Researcher: The target is a YtkA-like domain-containing protein from Halalkalibacterium halodurans: MKYLMMIAVAILLVACGQTEEEQGAVEHVEQLSPIEVELLYDEEALASGENMTFDVLVTQNEAPVEDAREVIVEFWQEGAKEESDMIESTNEGDGVYRVTYEFPEDGLYFVQPHVTARDMHRMPLYELTIGEEEADQEKQTFVEYESEIIDLSLFAEDSIQADEETTLLIVVEHKDKPFTGGVLTLEIWQHEDEAHTWLDTEETDVGQYEVSHTFANAGEYHVVFHIEDDTGLHEHIHEALIVDENT

The starting design is a 70-residue minibinder: MSKEDLDLLEELLKEEFPSLKVEIEEDEDGVYFIFENKKGDGFDFKIFGKDNPERVFELAKQLVEQELSQ

Co-folded model of the target and the binder:
Amino acid sequence: MKYLMMIAVAILLVACGQTEEEQGAVEHVEQLSPIEVELLYDEEALASGENMTFDVLVTQNEAPVEDAREVIVEFWQEGAKEESDMIESTNEGDGVYRVTYEFPEDGLYFVQPHVTARDMHRMPLYELTIGEEEADQEKQTFVEYESEIIDLSLFAEDSIQADEETTLLIVVEHKDKPFTGGVLTLEIWQHEDEAHTWLDTEETDVGQYEVSHTFANAGEYHVVFHIEDDTGLHEHIHEALIVDENT
Amino acid sequence: MSKEDLDLLEELLKEEFPSLKVEIEEDEDGVYFIFENKKGDGFDFKIFGKDNPERVFELAKQLVEQELSQ
Repeated sequence: MKYLMMIAVAILLVACGQTEEEQGAVEHVEQLSPIEVELLYDEEALASGENMTFDVLVTQNEAPVEDAREVIVEFWQEGAKEESDMIESTNEGDGVYRVTYEFPEDGLYFVQPHVTARDMHRMPLYELTIGEEEADQEKQTFVEYESEIIDLSLFAEDSIQADEETTLLIVVEHKDKPFTGGVLTLEIWQHEDEAHTWLDTEETDVGQYEVSHTFANAGEYHVVFHIEDDTGLHEHIHEALIVDENT
Repeated sequence: MSKEDLDLLEELLKEEFPSLKVEIEEDEDGVYFIFENKKGDGFDFKIFGKDNPERVFELAKQLVEQELSQ
């Protein structure tokens, strides 16, 4: 907060009878603010093969910067930075600098405005997924369950391997709403084993539960999801889980 | 800016943002900054005009704060 520092200095100067310097200090404080650069677009309209519109909003102290010396937006697909597209913007007024861009295919893209204004050059980096979400493609779904009252999915990275610690992510919905504030416990055993393993999960985000576990053996496991809350909900979901050999 | 000014600038930024790696490069008309977390995610920016090290530090600090809040 540079205005607070300049205000404090100005107060000292006033106490010493330097009113003229206080006026100059106030003007300098306003010019010391950094520019803000924001990329604006319709996230729901993102698609490959169509001209997409991106607005770069440039402000300083919440006032539009209408005279930026350079606003260029760089686009590239993941792994293809050397072949990036540099698109010059059109100054639309009110601090808005517009580009249009057609993504050639679905995938993960980086978008980087290059803004020079007010003696600063900023290049905030944005990550956009065009088409299906990358989170679904990077995590493998191992369990999917759907009923009239419970939707449940279990995810993990890559594969679930014996003797390797695996983080399990479970997403739960109750009557089409995230299941939050509840208790989710996993009961796990291999066929014919009399001993069952019990795993307590932690809700790490709304309706998302995590637990890390190391499976001792490869093979098929029985998994029971125990879903409870303080309203009387008690549900048990039986599924199978395959654990691969660690080679 | 002198070598002492650049070293102090780097030290102050490391103290202010201990979770970030900082690299500072001066050229003819300004000071270029590169910040990176342990995962390799980061950002960079440039501040033109290098005669006033206090101005450069204060702007850099605020720019980093804005980047981290996004």

What is the site like?

Modeller: It spans the target's helical L32, strand residues M120, H121 and R122, and loop residues such as P34, D119 and P124. All structures and binding outcomes here are computed, not measured.

Researcher: What does F48→W/Q70→G do to the binder?

Modeller: Neither loop residue has a definable contact, since the starting design has no reliable placement. The mutant is a poorer predicted binder. It has no settled position either, so contacts cannot explain the difference.

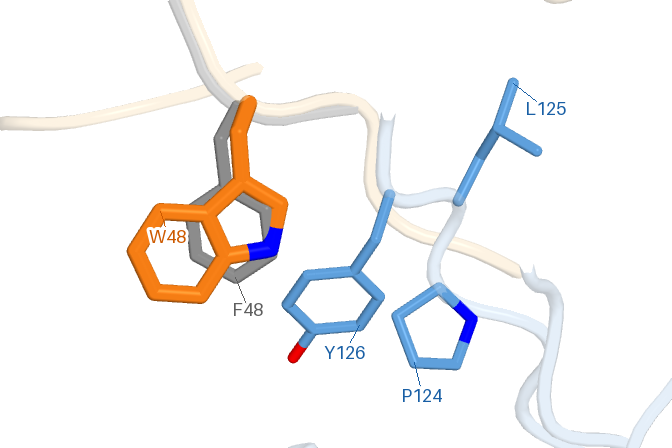
F48→W near target P124, L125 and Y126, with the old side chain gray, the new orange and target residues blue. The close-ups each come from a single predicted structure, whose polar contacts are dashed; a bond that most other predictions lack is treated as absent in the text.

Researcher: And Y32→M/R55→Q?

Modeller: These sit in strand 2 and helix 2 of the still unplaced starting design. The mutant is a better predicted binder and becomes the best design so far. M32 grazes target M123, and Q55 rests against target L32. Shedding a charge beside leucine may help, but neither substitution is tested alone.

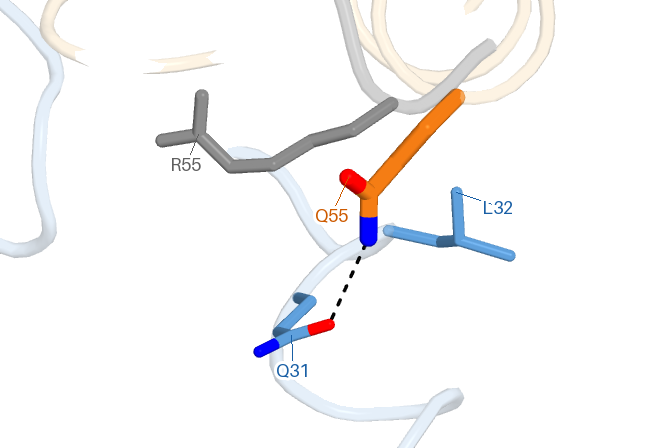
R55→Q beside target Q31 and L32.

Researcher: What about F45→N?

Modeller: F45, in strand 3, brushes target H121. With asparagine, the design is expected to be a much weaker binder and loses its defined placement. The ring may support the binder's fold in a way a small polar group cannot.

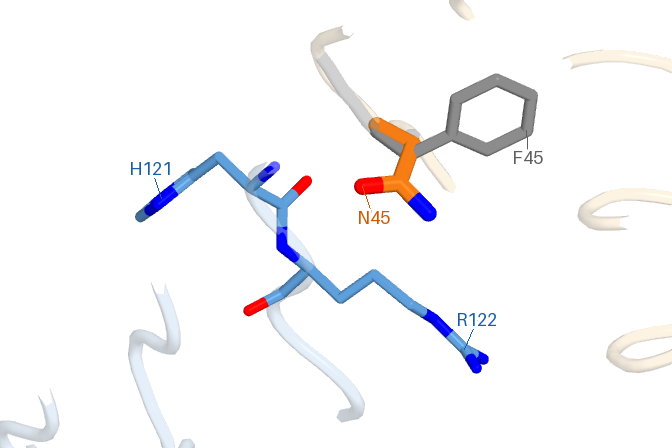
F45→N overlaid on the earlier pose, with target H121 and R122.

Researcher: How does K50→L/Q55→E/Q70→R fare?

Modeller: Loop residue K50 forms a salt bridge with target D119, Q55 lies against target L32, and Q70 skims target V37 and R122. Predicted binding is about the same, so the mutant is set aside. The binder shifts: L50 grazes target L32, E55 still rests on it, and F48 leaves target T116. R70 meets target P124 and hydrogen-bonds to the target's L125 backbone, perhaps offsetting the lost salt bridge.

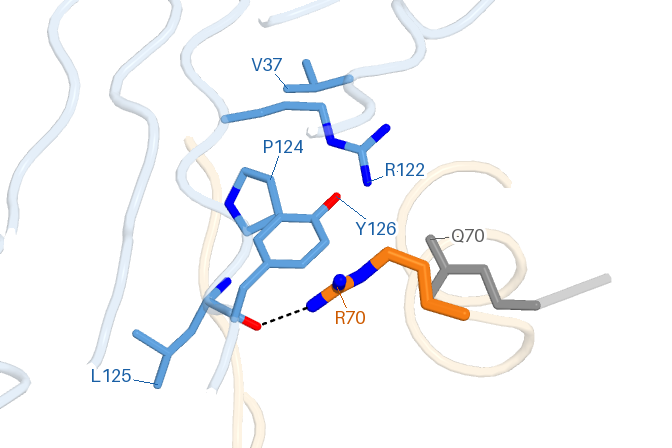
Q70→R among target V37, R122, P124, L125 and Y126.

Researcher: And F45→P?

Modeller: This also replaces the ring that brushes target H121. The result is a far poorer predicted binder with no dependable placement. Proline lacks a backbone NH and suits strands badly, though the asparagine result suggests that losing phenylalanine is itself costly.

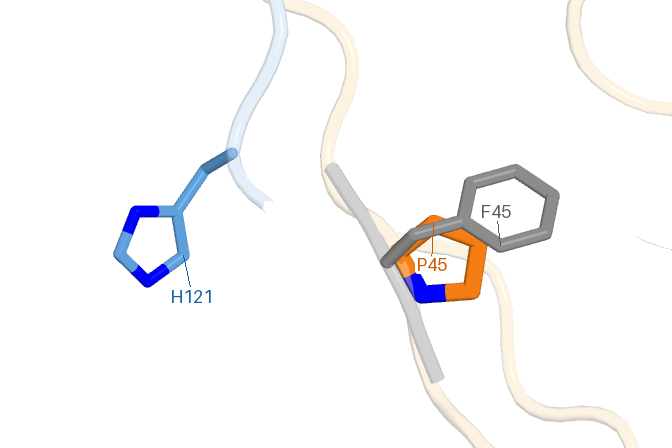
F45→P overlaid on the earlier pose, with target H121.

Researcher: What happens with D44→S?

Modeller: D44, in strand 3, lightly contacts target M123. Serine gives a better predicted binder and is kept. Its contact is just as light, while the binder moves and Q62 loses a hydrogen bond to the target's L32 backbone. The contacts do not explain the gain, though a neutral group may suit the neighbouring methionine better.

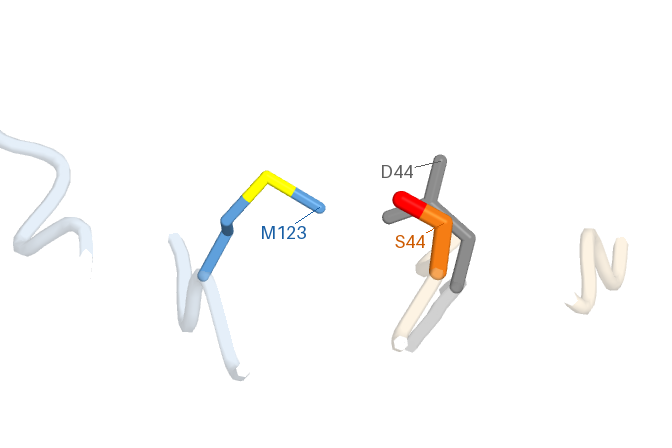
D44→S beside target M123.

Researcher: And Q62→M/Q70→W?

Modeller: Q62, in helix 2, sits against target P34, and Q70 skims target P124 and Y126. This mutant is expected to be a much weaker binder, and it cannot be placed reliably. Either position may prefer a polar side chain, but their effects cannot be separated.

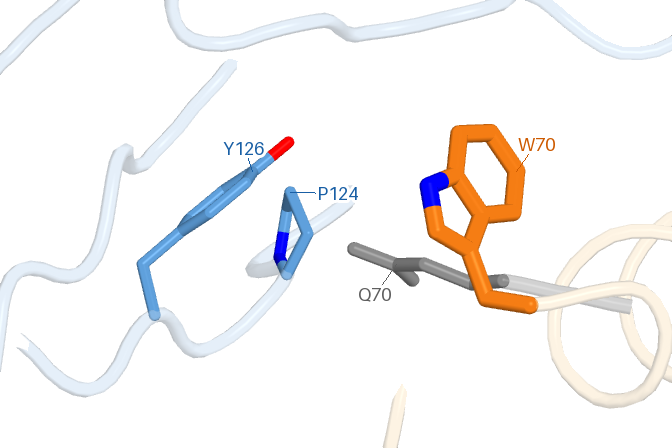
Q70→W overlaid on the earlier pose, with target P124 and Y126.

Researcher: What about Q70→R alone?

Modeller: Q70 still only just reaches target P124 and Y126. Arginine makes a better predicted binder and carries forward. It lies against target P124 and hydrogen-bonds to the target's L125 backbone, while a shift lets Q55 bond to the target's E30 backbone. Arginine probably fits because its long stem can cover proline while its tip donates hydrogen bonds.

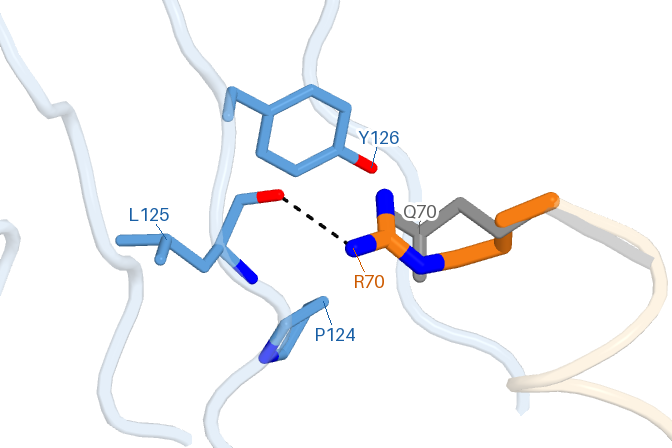
Q70→R with target P124, L125 and Y126.

Researcher: How about F45→L/K46→R?

Modeller: In strand 3, F45 brushes target H121 and M123, and K46 pairs with target H121 through a backbone hydrogen bond. The mutant is a far poorer predicted binder, without a settled position. Arginine could in principle keep that bond, so suspicion falls on losing F45 again, though neither substitution is isolated.

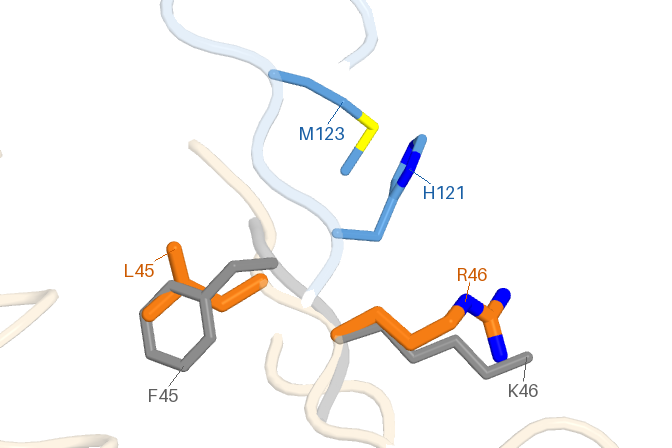
F45→L/K46→R overlaid on the earlier pose, with target H121 and M123.

Researcher: And L63→I?

Modeller: L63, in helix 2, nestles against target P34, M120 and R122. The mutant is expected to be a stronger binder and is now the best design so far. I63 retains target P34 and R122. As the binder shifts, Q66 trades target P34 for packing and a hydrogen bond with target E36, and Q55 loses its bond to target E30. The branched shape of isoleucine may seat the helix more favorably.

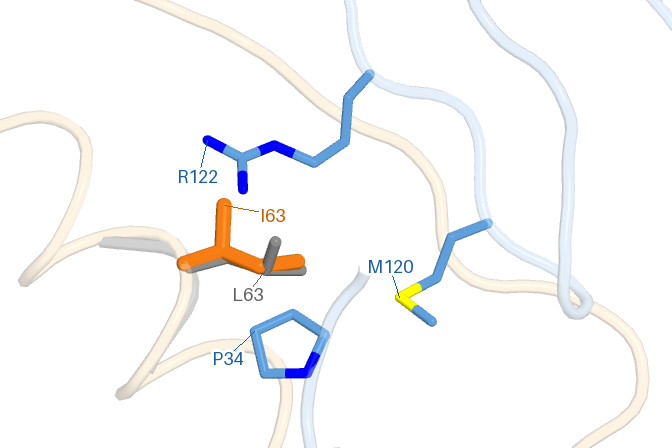
L63→I with target P34, M120 and R122.

Researcher: What does D29→R/D41→K/N52→D do?

Modeller: Loop residues D29 and N52 and strand 3 residue D41 have no consistent target contact. Predicted binding hardly changes, and none is kept. The binder moves, but only K41 reaches the target, grazing its E127, so these charges probably matter little.

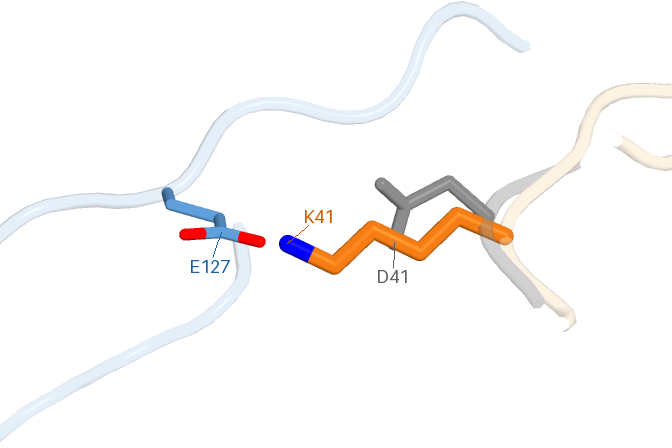
D41→K near target E127.

Researcher: And K50→L alone?

Modeller: K50 now only brushes target D119. Leucine yields a poorer predicted binder, so lysine stays. The binder shifts and L50 finds no lasting partner. Even a loose attraction to aspartate may be useful, and its loss could have masked the benefit of R70 in the earlier triple mutant.

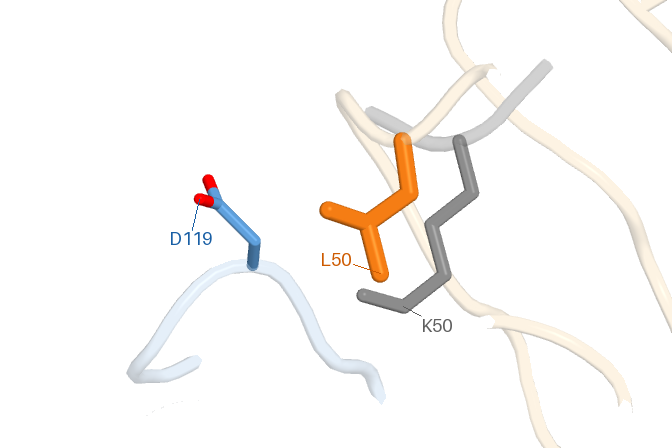
K50→L near target D119.

Researcher: What about K39→Y/G49→N/Q66→L?

Modeller: In the loops, K39 skims target K139 and G49 has no regular partner. Q66, in helix 2, hydrogen-bonds to target E36 and R122. Together the substitutions give a better predicted binder, and all are kept. Y39 grazes target E144, N49 rests on target D119, and L66 covers target P34 and E36, while L59 slips off target L32. Added packing may outweigh the lost hydrogen bonds, but no single substitution can take the credit.

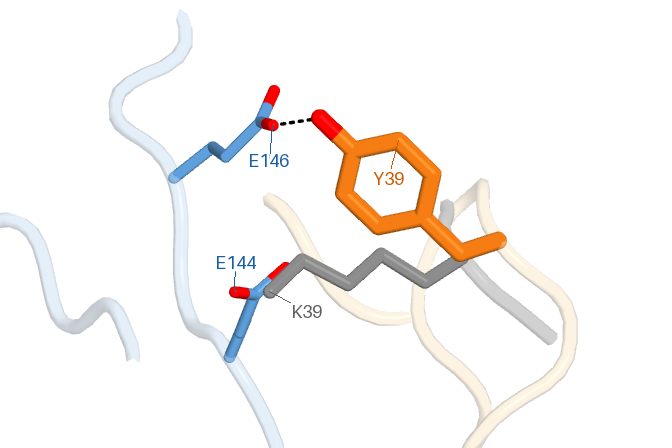
K39→Y near target E144 and E146.

Researcher: And L6→I/E23→R/D41→K?

Modeller: L6 in helix 1 and E23 in strand 1 make no sustained target contact, while D41 brushes target V143. The mutant is neither a better nor a poorer predicted binder and is not adopted. Despite a shift, none of the new residues engages the target, which probably explains it.

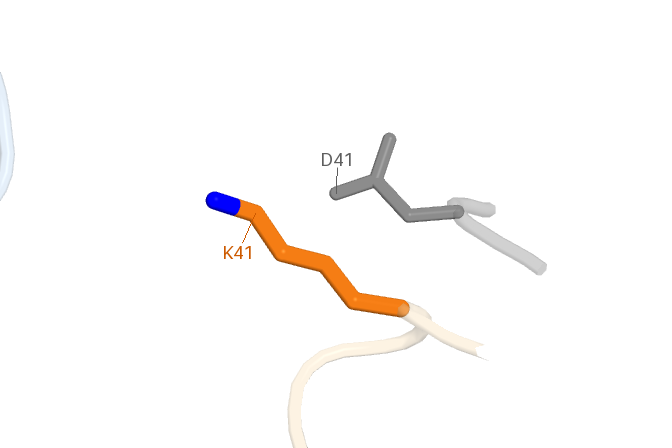
D41→K, with no target residue close enough to draw.

Researcher: What about E23→R alone?

Modeller: E23 has no regular partner on the target. The mutant is expected to bind about as well, so glutamate stays. The binder shifts, but R23 finds no partner either, suggesting that this position lies outside the interface.

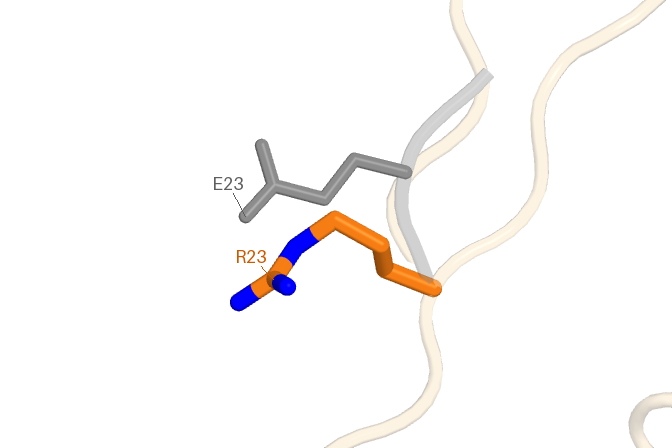
E23→R, with no target residue close enough to draw.

Researcher: Which design is best overall?

Modeller: The one carrying Y32→M/K39→Y/D44→S/G49→N/R55→Q/L63→I/Q66→L/Q70→R, a far better predicted binder than the start, with a confidently modelled interface: MSKEDLDLLEELLKEEFPSLKVEIEEDEDGVMFIFENKYGDGFSFKIFNKDNPEQVFELAKQIVELELSR

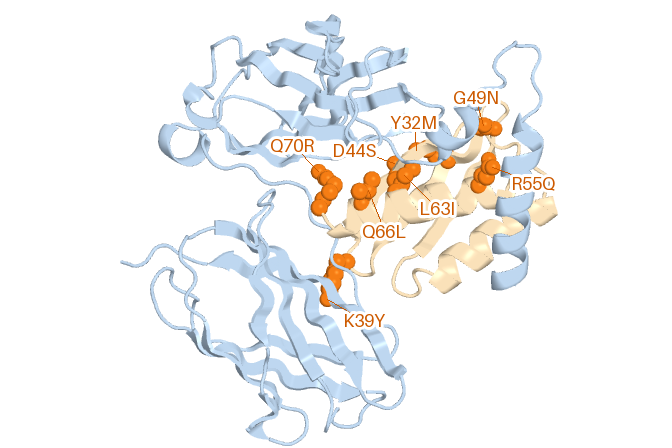
The final complex, with the target pale blue, the binder pale orange and side chains that differ from the start as orange spheres.

Researcher: What does this target want from a binder?

Modeller: The predictions favor backbone pairing flanked by packing. Binder K46 and F48 hydrogen-bond to the backbones of target H121 and D119. F48 also lies against target T116 and M120, and M32 against target M123.

On helix 2, they favor aliphatic L59, I63 and L66 over the target's P34 and M120 patch, with polar residues around them. Q55 bonds to target H28, Q62 bonds to the target's L32 backbone, and E67 forms a salt bridge with target R122. At the end of the chain, R70 reaches target P124, L125 and Q140. Binder F17, L20, F43 and L68 offer nonpolar surface to the target's V143 and Y145 loop, while K38 pairs with target E146.

Single substitutions give the clearest support for small, neutral serine at binder position 44, isoleucine at 63 and arginine at 70. The predictions argue against replacing F45, however light its contact, against swapping K50 for leucine, and against making 62 and 70 hydrophobic together. Charge changes away from the interface offer little.